A phenylalanine on one of the target's helices sits among aliphatic side chains, in a site that also carries several aspartates and glutamates. The target is a polymerase beta nucleotidyltransferase domain-containing protein from an unclassified Candidatus Margulisiibacteriota bacterium, and the binder is an antibody Fv. However plausible they look, all structures and binding effects here are computed, not measured.

Target sequence: MNLETIKIMVKALSNEQIKAKVIDIIKKYCPECQLILIGSRARGDSNPRSDFDFVIKKNSIRPITKSIIKEEADALPTLKIIEIIDYNDLDEMFKKNVDSEGIVLYANTTSDPA

Starting binder: VH: QVQLKQSDAELVKPGASVKISCKASGYISSFSYVHWVKQKPEQGLDWIGYIRPYSGSTKYNEKFKDKVTLTADKSSSTASMHLNSLTSEDSAVYFCKRTDMKFRYWGQGTTLTVSS VL: DILMTQSHKFMSTSVGDRVSITCKASQDVGKAVAWYQQKPGRSPKVLIYSASKRYTGVPDRFTGSGSGTDFTLTISNVQSEDLTDYFCQQYNNYPFTFGVGTKLELK

Predicted starting complex, target first:
Amino acid sequence: MNLETIKIMVKALSNEQIKAKVIDIIKKYCPECQLILIGSRARGDSNPRSDFDFVIKKNSIRPITKSIIKEEADALPTLKIIEIIDYNDLDEMFKKNVDSEGIVLYANTTSDPA
Amino acid sequence: QVQLKQSDAELVKPGASVKISCKASGYISSFSYVHWVKQKPEQGLDWIGYIRPYSGSTKYNEKFKDKVTLTADKSSSTASMHLNSLTSEDSAVYFCKRTDMKFRYWGQGTTLTVSS
Amino acid sequence: DILMTQSHKFMSTSVGDRVSITCKASQDVGKAVAWYQQKPGRSPKVLIYSASKRYTGVPDRFTGSGSGTDFTLTISNVQSEDLTDYFCQQYNNYPFTFGVGTKLELK
Repeated sequence: MNLETIKIMVKALSNEQIKAKVIDIIKKYCPECQLILIGSRARGDSNPRSDFDFVIKKNSIRPITKSIIKEEADALPTLKIIEIIDYNDLDEMFKKNVDSEGIVLYANTTSDPA
Repeated sequence: QVQLKQSDAELVKPGASVKISCKASGYISSFSYVHWVKQKPEQGLDWIGYIRPYSGSTKYNEKFKDKVTLTADKSSSTASMHLNSLTSEDSAVYFCKRTDMKFRYWGQGTTLTVSS
Repeated sequence: DILMTQSHKFMSTSVGDRVSITCKASQDVGKAVAWYQQKPGRSPKVLIYSASKRYTGVPDRFTGSGSGTDFTLTISNVQSEDLTDYFCQQYNNYPFTFGVGTKLELK
């Protein structure tokens, strides 16, 4: 029995549970970040796939903070691929896409009183 | 390993139409773009347009709007460029380029020769 | 259309040198600029996007800088394989447009 089969038997998280868990991770390690969900990728051939693409948005995010968030997301009991992307690393075209098409899942409104 | 494979070189007569394909071997996400670029010998690069394969959304350079139609098939991860009413001015190397959140790479190019 | 001007079609350098290739946009394009390397008979290769962000696998001797209208690709410690063509591109405004290229040659 391989690792993927064992994960299925332990009861993998639902899509809504994955979103909730990622929100909790952001609240813990980057409470001032916005968390934005962007569309899922279509499956191709042999390359790895992400079923969830999340963008974290803050003016600057320390590399260690990003590493912890990525590690916590990778540890979730799911076979789905979870990608965590720093908004500041995005190409200008994709920043426009995120801003126009993304779904904000979490934002700390007290960090921007304007 | 090849991440974008384009169809083979084409030799066609003036007035004909041609289809150039571009197959991705990796992920196609809802934010993926496939751009098309024309390069003539000793000339610069011309951006033709893009297609977002997931939605089918397109954008064309007005210079090519009446020459080119872009299509995509998500199930085969293939984008295609259709060129119509070919003339010698259409002889060039045509590249597809994939751009998404993680990947930015070019296909190997497809040489189109329009000869009477 | 936004004109992307690379003022030098050819630049001479030596292995080990530092060289800067410039690109000027006819209008403000923010940071929406990419740099490509193209070897003869080959497809372009992405070096830099968002003006200064190095693409995965690109050696750190390649550095992009600039914003607005003035952009620079700097190659430190030039290697023999770097003696080829370089293009800038803006992708802020449609149609997206390329510079005509700069060929880096051995002095």

H: and L: mark the binder's heavy and light chains, each numbered sequentially, and residues without a prefix are the target's. Each step is compared with the running best, initially the starting design, which has no reliable modelled pose.

Q: Is the H:F31->W/H:R52->Y/H:R104->H variant worth pursuing for binding?

A: No, it is predicted to bind worse. It enlarges a ring in CDR-H1 and removes positive charges from CDR-H2 and CDR-H3. Losing those charges may be unhelpful near an acidic site, but neither design settles into a pose that could show this.

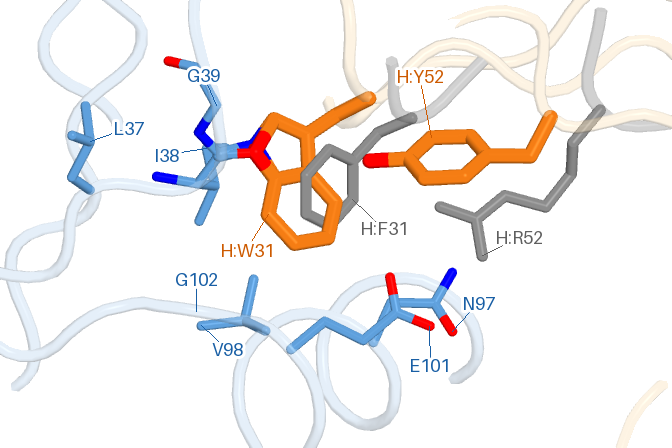
H:F31->W and H:R52->Y near I38, N97 and E101, with old side chains gray, new ones orange and target residues blue. These views use one predicted model apiece and draw its polar contacts as dashes; the discussion ignores those that don't recur across predictions.

Q: Does H:I28->L/L:Y91->L/L:Y94->D reduce the binder's affinity for the target?

A: No, predicted affinity seems steady. CDR-H1 swaps one aliphatic residue for another and CDR-L3 gives up two aromatic rings. The placement stays uncertain, and the starting design is kept.

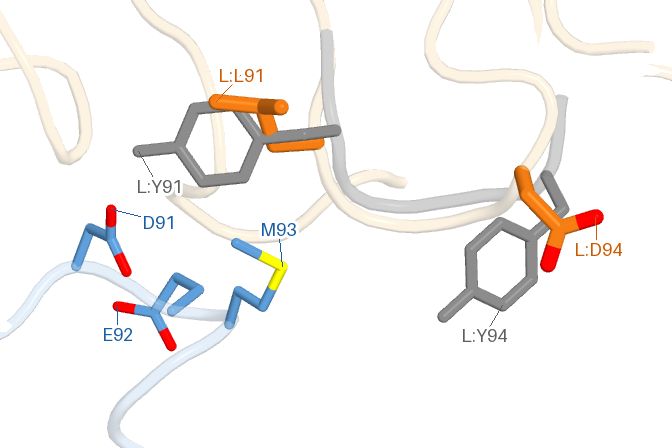
L:Y91->L and L:Y94->D with D91, E92 and M93.

Q: What is your best estimate: does H:Y54->F/H:D100->P/H:F103->Y strengthen, weaken or preserve binding?

A: Weakens, by this prediction. CDR-H2 loses a hydroxyl, while CDR-H3 gains one and takes a rigid proline in place of an acid. There are no dependable contacts to explain the decline.

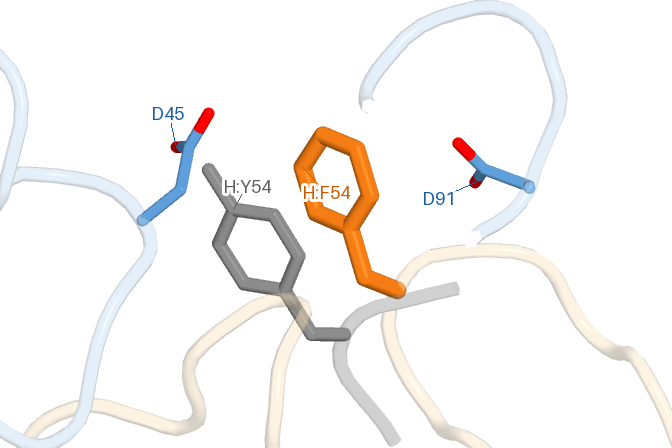
H:Y54->F with D45 and D91, the old binder laid onto the new pose.

Q: Is the effect of H:S29->G on affinity positive, negative or null?

A: About null, as computed. Glycine allows CDR-H1 more flexibility and makes no lasting contact with the target. The replacement is not carried forward.

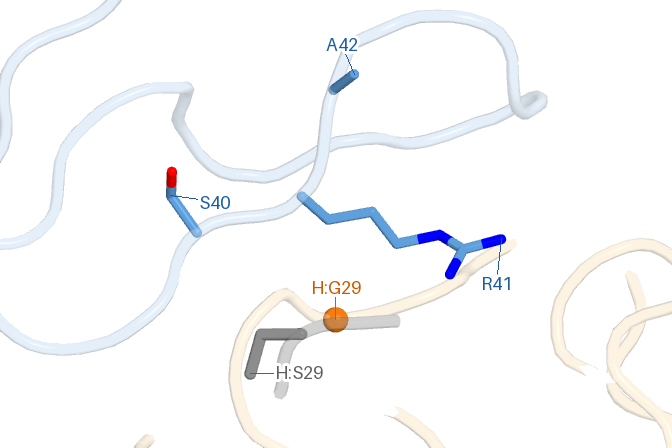
H:S29->G with S40, R41 and A42.

Q: How would you categorise L:Y49->K: affinity-enhancing, affinity-reducing or affinity-neutral?

A: Affinity-reducing, in the model. A framework tyrosine next to CDR-L2 becomes a flexible cation. Without a trustworthy pose the cause is unclear, but evidently not every added positive charge helps.

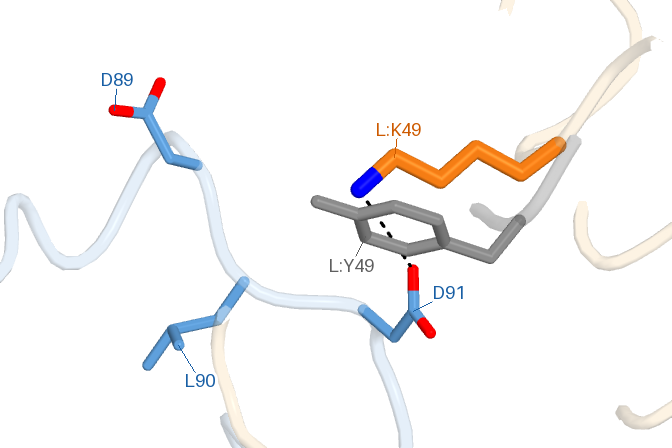
L:Y49->K with D89, L90 and D91.

Q: Is binding enhanced by the H:R52->M/H:Y54->F/H:T99->V variant?

A: No, predicted binding is essentially unaltered. These more hydrophobic residues do find contacts: in CDR-H2, H:M52 grazes N97 and E101 and H:F54 rests on S40, while H:V99 in CDR-H3 meets F94. They bring no clear advantage, so the starting design remains the running best.

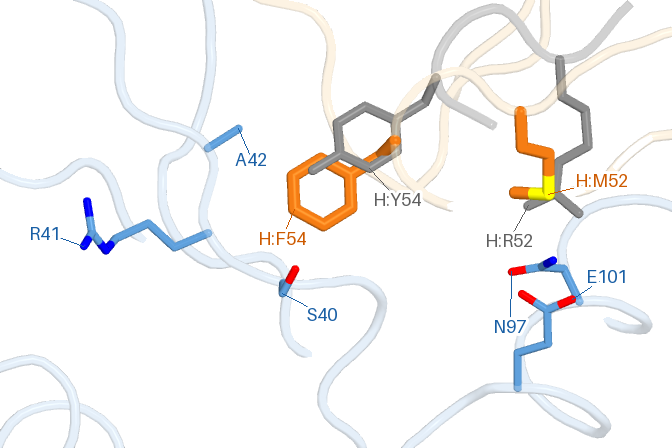
H:Y54->F and H:R52->M with S40, R41, N97 and E101.

Q: Is H:F31->P/H:S55->E/L:Y94->F worth pursuing for binding?

A: Yes, it is expected to bind better, and it becomes the running best. The binder now has a defined pose, with H:P31 in CDR-H1 lying against I38, F94 and N97. H:E55 in CDR-H2 sits near the like-charged E101, and L:F94 in CDR-L3 makes no stable contact. Proline's compact, rigid ring may suit this largely hydrophobic patch, though its share of the gain is not isolated.

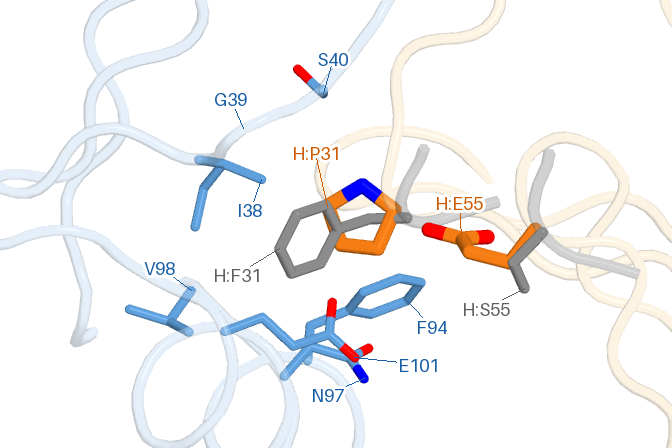
H:F31->P and H:S55->E with I38, F94, N97 and E101.

Q: Does H:P31->R/H:R52->E/H:M101->Y reduce affinity?

A: Yes, predicted affinity falls sharply, and the pose dissolves. In the running best, H:P31 covers I38 and F94, H:R52 forms a salt bridge with E101, and H:M101 in CDR-H3 nestles among I38, I85, L90 and F94. A charge on the hydrophobic patch, an acid facing an acid and a bulky ring in methionine's place could each do harm.

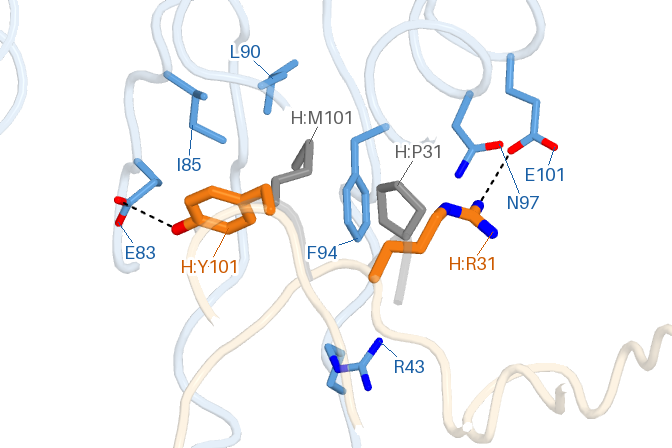
H:M101->Y and H:P31->R with I85, L90, F94 and N97.

Q: By your best estimate, does L:Y91->K strengthen, weaken or preserve binding?

A: Strengthens, by this prediction, and it is carried forward. The CDR-L3 tyrosine only leans on D91, whereas lysine forms a salt bridge with it, probably a better use of a carboxylate. Elsewhere, H:H35 gains contact with M93 and H:E55 with R43. H:P31 slips off N97, and L:K53 no longer sits near the like-charged K95.

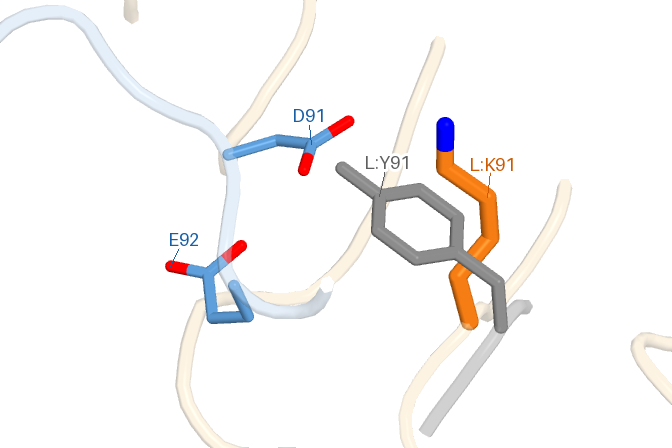
L:Y91->K with D91 and E92.

Q: Is the effect of H:Y54->S/H:D100->Y/H:M101->F positive, negative or null?

A: Strongly negative, as computed. Beforehand, H:Y54 lies against R43, H:D100 brushes F94 and H:M101 fills its hydrophobic niche. Afterwards no reliable pose remains. Two new neighbouring rings may crowd CDR-H3, although losing the tyrosine in CDR-H2 could also matter.

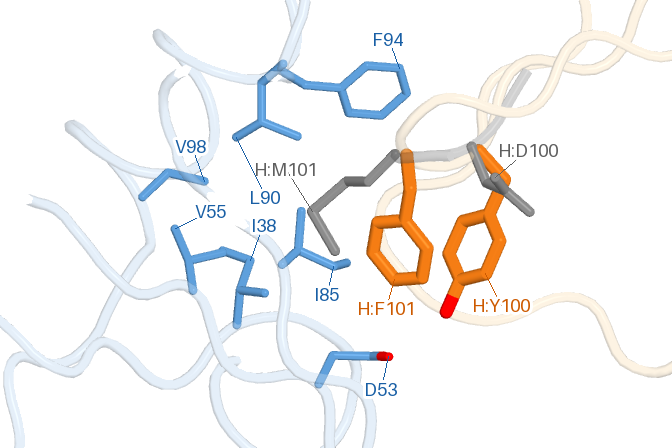
H:M101->F and H:D100->Y with I38, I85, L90 and F94, the variant laid onto the earlier design's pose.

Q: Is H:E55->S/H:K102->G/H:R104->H best categorised as affinity-enhancing, affinity-reducing or affinity-neutral?

A: Affinity-reducing, in the model. H:K102 had paired with E83 and lain along I85, and H:R104 had paired with D91. Neither replacement holds on to the target. The binder shifts to a different pose, where position H:55 trades its salt bridge with R43, and its closeness to E101, for a hydrogen bond to E83. That is probably poor compensation for the lost charge pairs.

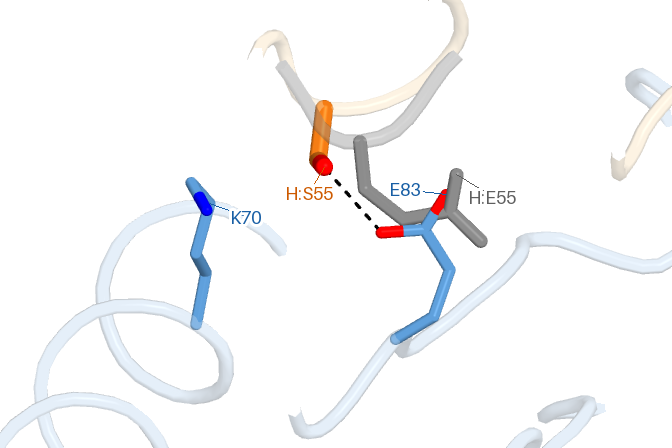
H:E55->S with K70 and E83, the old binder laid onto the new pose.

Q: Is binding enhanced by H:E55->S/H:M101->G/H:R104->Q?

A: No, predicted binding is greatly diminished. The pose changes again, with H:S55 leaving R43 to hydrogen-bond to E83. Neutral H:Q104 loses the bridge to D91, and H:G101, with no side chain to offer the hydrophobic niche, merely grazes R43. The steeper fall than in the previous step hints that the methionine matters, but the variants differ in other ways too.

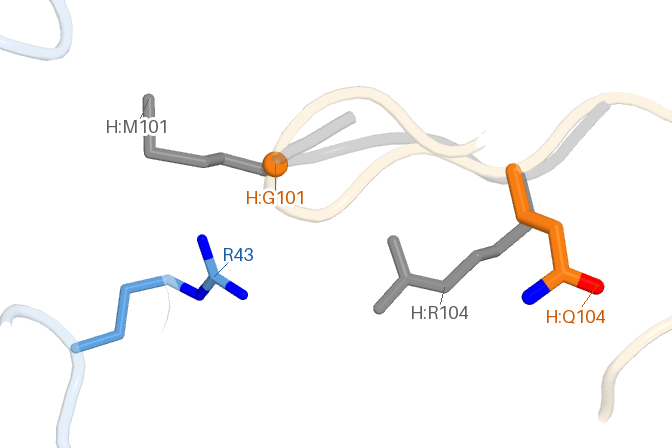
H:M101->G and H:R104->Q with R43, the old binder laid onto the new pose.

Q: Is the H:R52->T variant worth pursuing for binding?

A: No, it is predicted to bind worse. Short, uncharged threonine loses the salt bridge with E101 and finds no other partner. H:P31 also comes away from I38, and H:Y33 from N97, so the arginine may steady neighbouring CDR-H1 in this pose. Its earlier exchange for methionine, alongside other replacements, cost nothing overall, but that design had no established pose to lose.

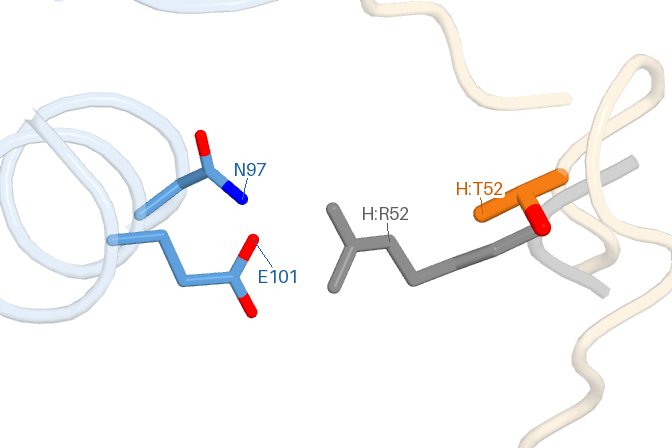
H:R52->T with N97 and E101.

Q: Does L:Y49->L reduce affinity?

A: Yes, modelled affinity seems to decrease. The tyrosine hydrogen-bonds to the backbone of D89 and rests against D91. Leucine does neither, and H:H35 loses M93 as well. Since lysine also fared worse here, this framework position seems to need tyrosine's combination of ring and hydroxyl.

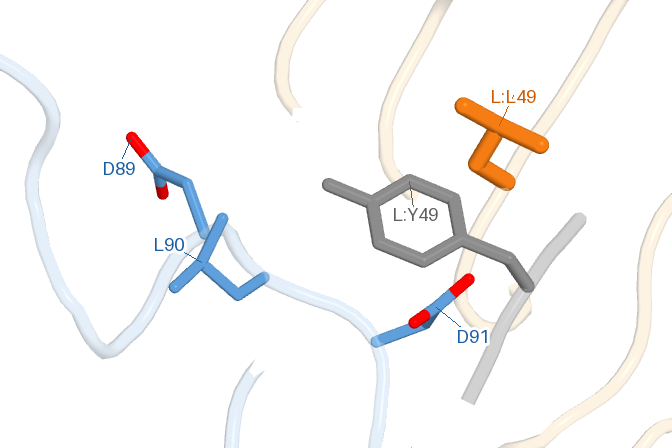
L:Y49->L with D89, L90 and D91.

Q: What is your estimate for H:Y27->F/H:P31->L/H:R52->N: does it strengthen, weaken or preserve binding?

A: Weakens it greatly, by this prediction. With the pose no longer defined, H:Y27 on D51, H:P31 on I38 and F94, and the H:R52 bridge to E101 have no dependable successors. Removing the arginine is costly even alone, and leucine may add to the damage by lacking proline's rigidity.

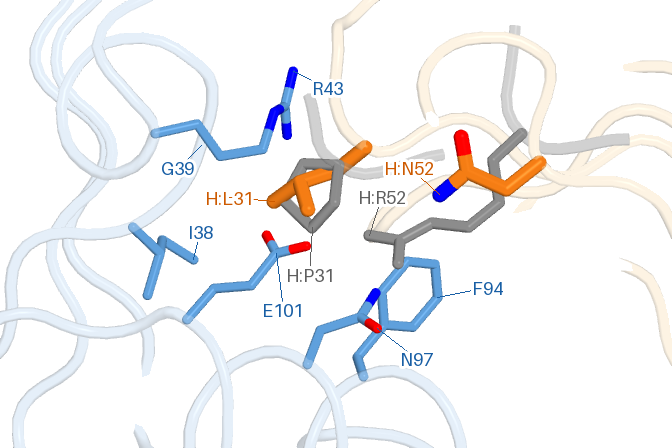
H:P31->L and H:R52->N with I38, F94, N97 and E101.

Q: Is the effect of H:Y27->K/H:F103->H/L:V33->L positive, negative or null?

A: Positive, as computed, and all three replacements join the running best. Position H:27 in CDR-H1 gives up its contact with D51, while H:103 in CDR-H3 and L:33 in CDR-L1 have no lasting target contact before or after. H:P31 regains N97. The contacts do little to explain the gain, which might come from loop shape or the extra positive charge.

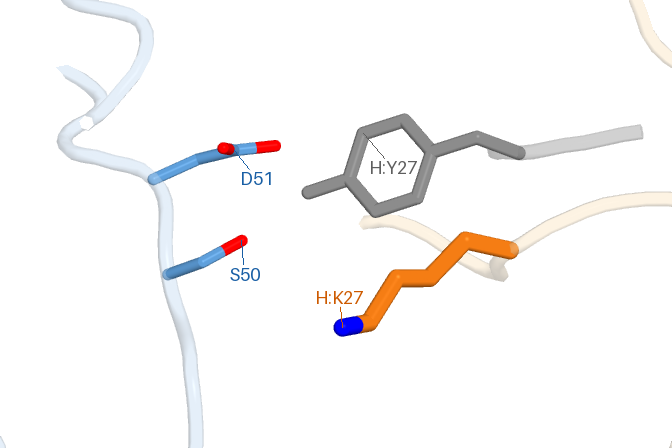
H:Y27->K with S50 and D51.

Q: Would you categorise H:M101->F/H:R104->K/L:S50->Q as affinity-enhancing, affinity-reducing or affinity-neutral?

A: Strongly affinity-reducing, in the model. H:K104 preserves the salt bridge with D91. L:Q50 in CDR-L2 presses on D91 and hydrogen-bonds to the backbone of E92, where serine only skimmed L90 and D91, and L:K53 gains a bridge to D89. However, H:F101 lies against D53 and I85, abandoning methionine's contacts with I38, L90 and F94, and H:P31 loses I38. The likeliest reading is that the new polar contacts cannot make up for disrupted hydrophobic packing.

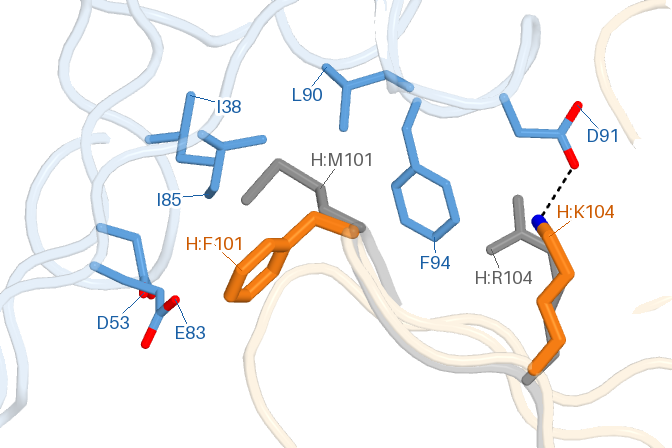
H:M101->F and H:R104->K with I38, D53, I85, D91 and F94.

The best design overall carries H:Y27->K/H:F31->P/H:S55->E/H:F103->H/L:V33->L/L:Y91->K/L:Y94->F. It is predicted to bind far better than the start, with moderate confidence in the modelled interface.

Final binder: VH: QVQLKQSDAELVKPGASVKISCKASGKISSPSYVHWVKQKPEQGLDWIGYIRPYEGSTKYNEKFKDKVTLTADKSSSTASMHLNSLTSEDSAVYFCKRTDMKHRYWGQGTTLTVSS VL: DILMTQSHKFMSTSVGDRVSITCKASQDVGKALAWYQQKPGRSPKVLIYSASKRYTGVPDRFTGSGSGTDFTLTISNVQSEDLTDYFCQQKNNFPFTFGVGTKLELK

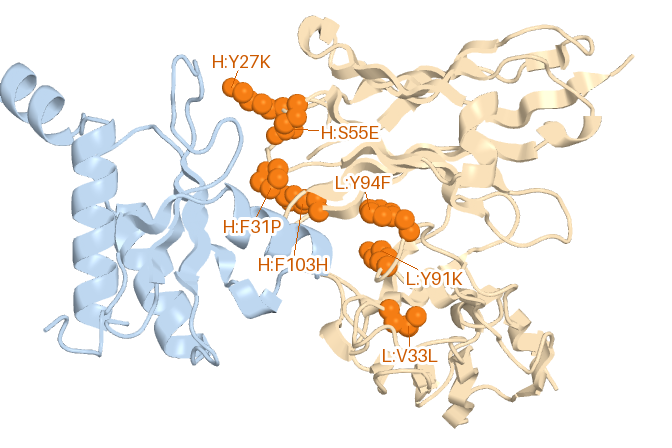
The whole final complex, with the target pale blue, the binder pale orange and side chains that differ from the start as orange spheres.

Q: What does this target want from a binder?

A: The predictions favor close hydrophobic packing around F94, bordered by positive charges. A flexible methionine at H:101 fits among I38, I85, L90 and F94, and a compact proline at H:31 covers I38, F94 and N97. H:Y33 and H:T99 also meet F94, with the tyrosine hydrogen-bonding to N97. The rings of H:Y33, H:H35, H:Y50 and L:F96 gather on M93.

Around this core, the models favor long basic side chains that reach particular acids: H:R52 for E101, H:K102 for E83, and H:R104 and L:K91 for D91. L:Y49 and L:K53 add hydrogen bonds to the backbone of D89 and N88. Single replacements give the most direct support to H:R52, L:K91 and L:Y49.

The predictions argue against removing those salt bridges, or trading L:Y49 for lysine or leucine. They also discourage an aromatic ring or glycine at H:101 and arginine or leucine at H:31, although these positions only ever change together with others.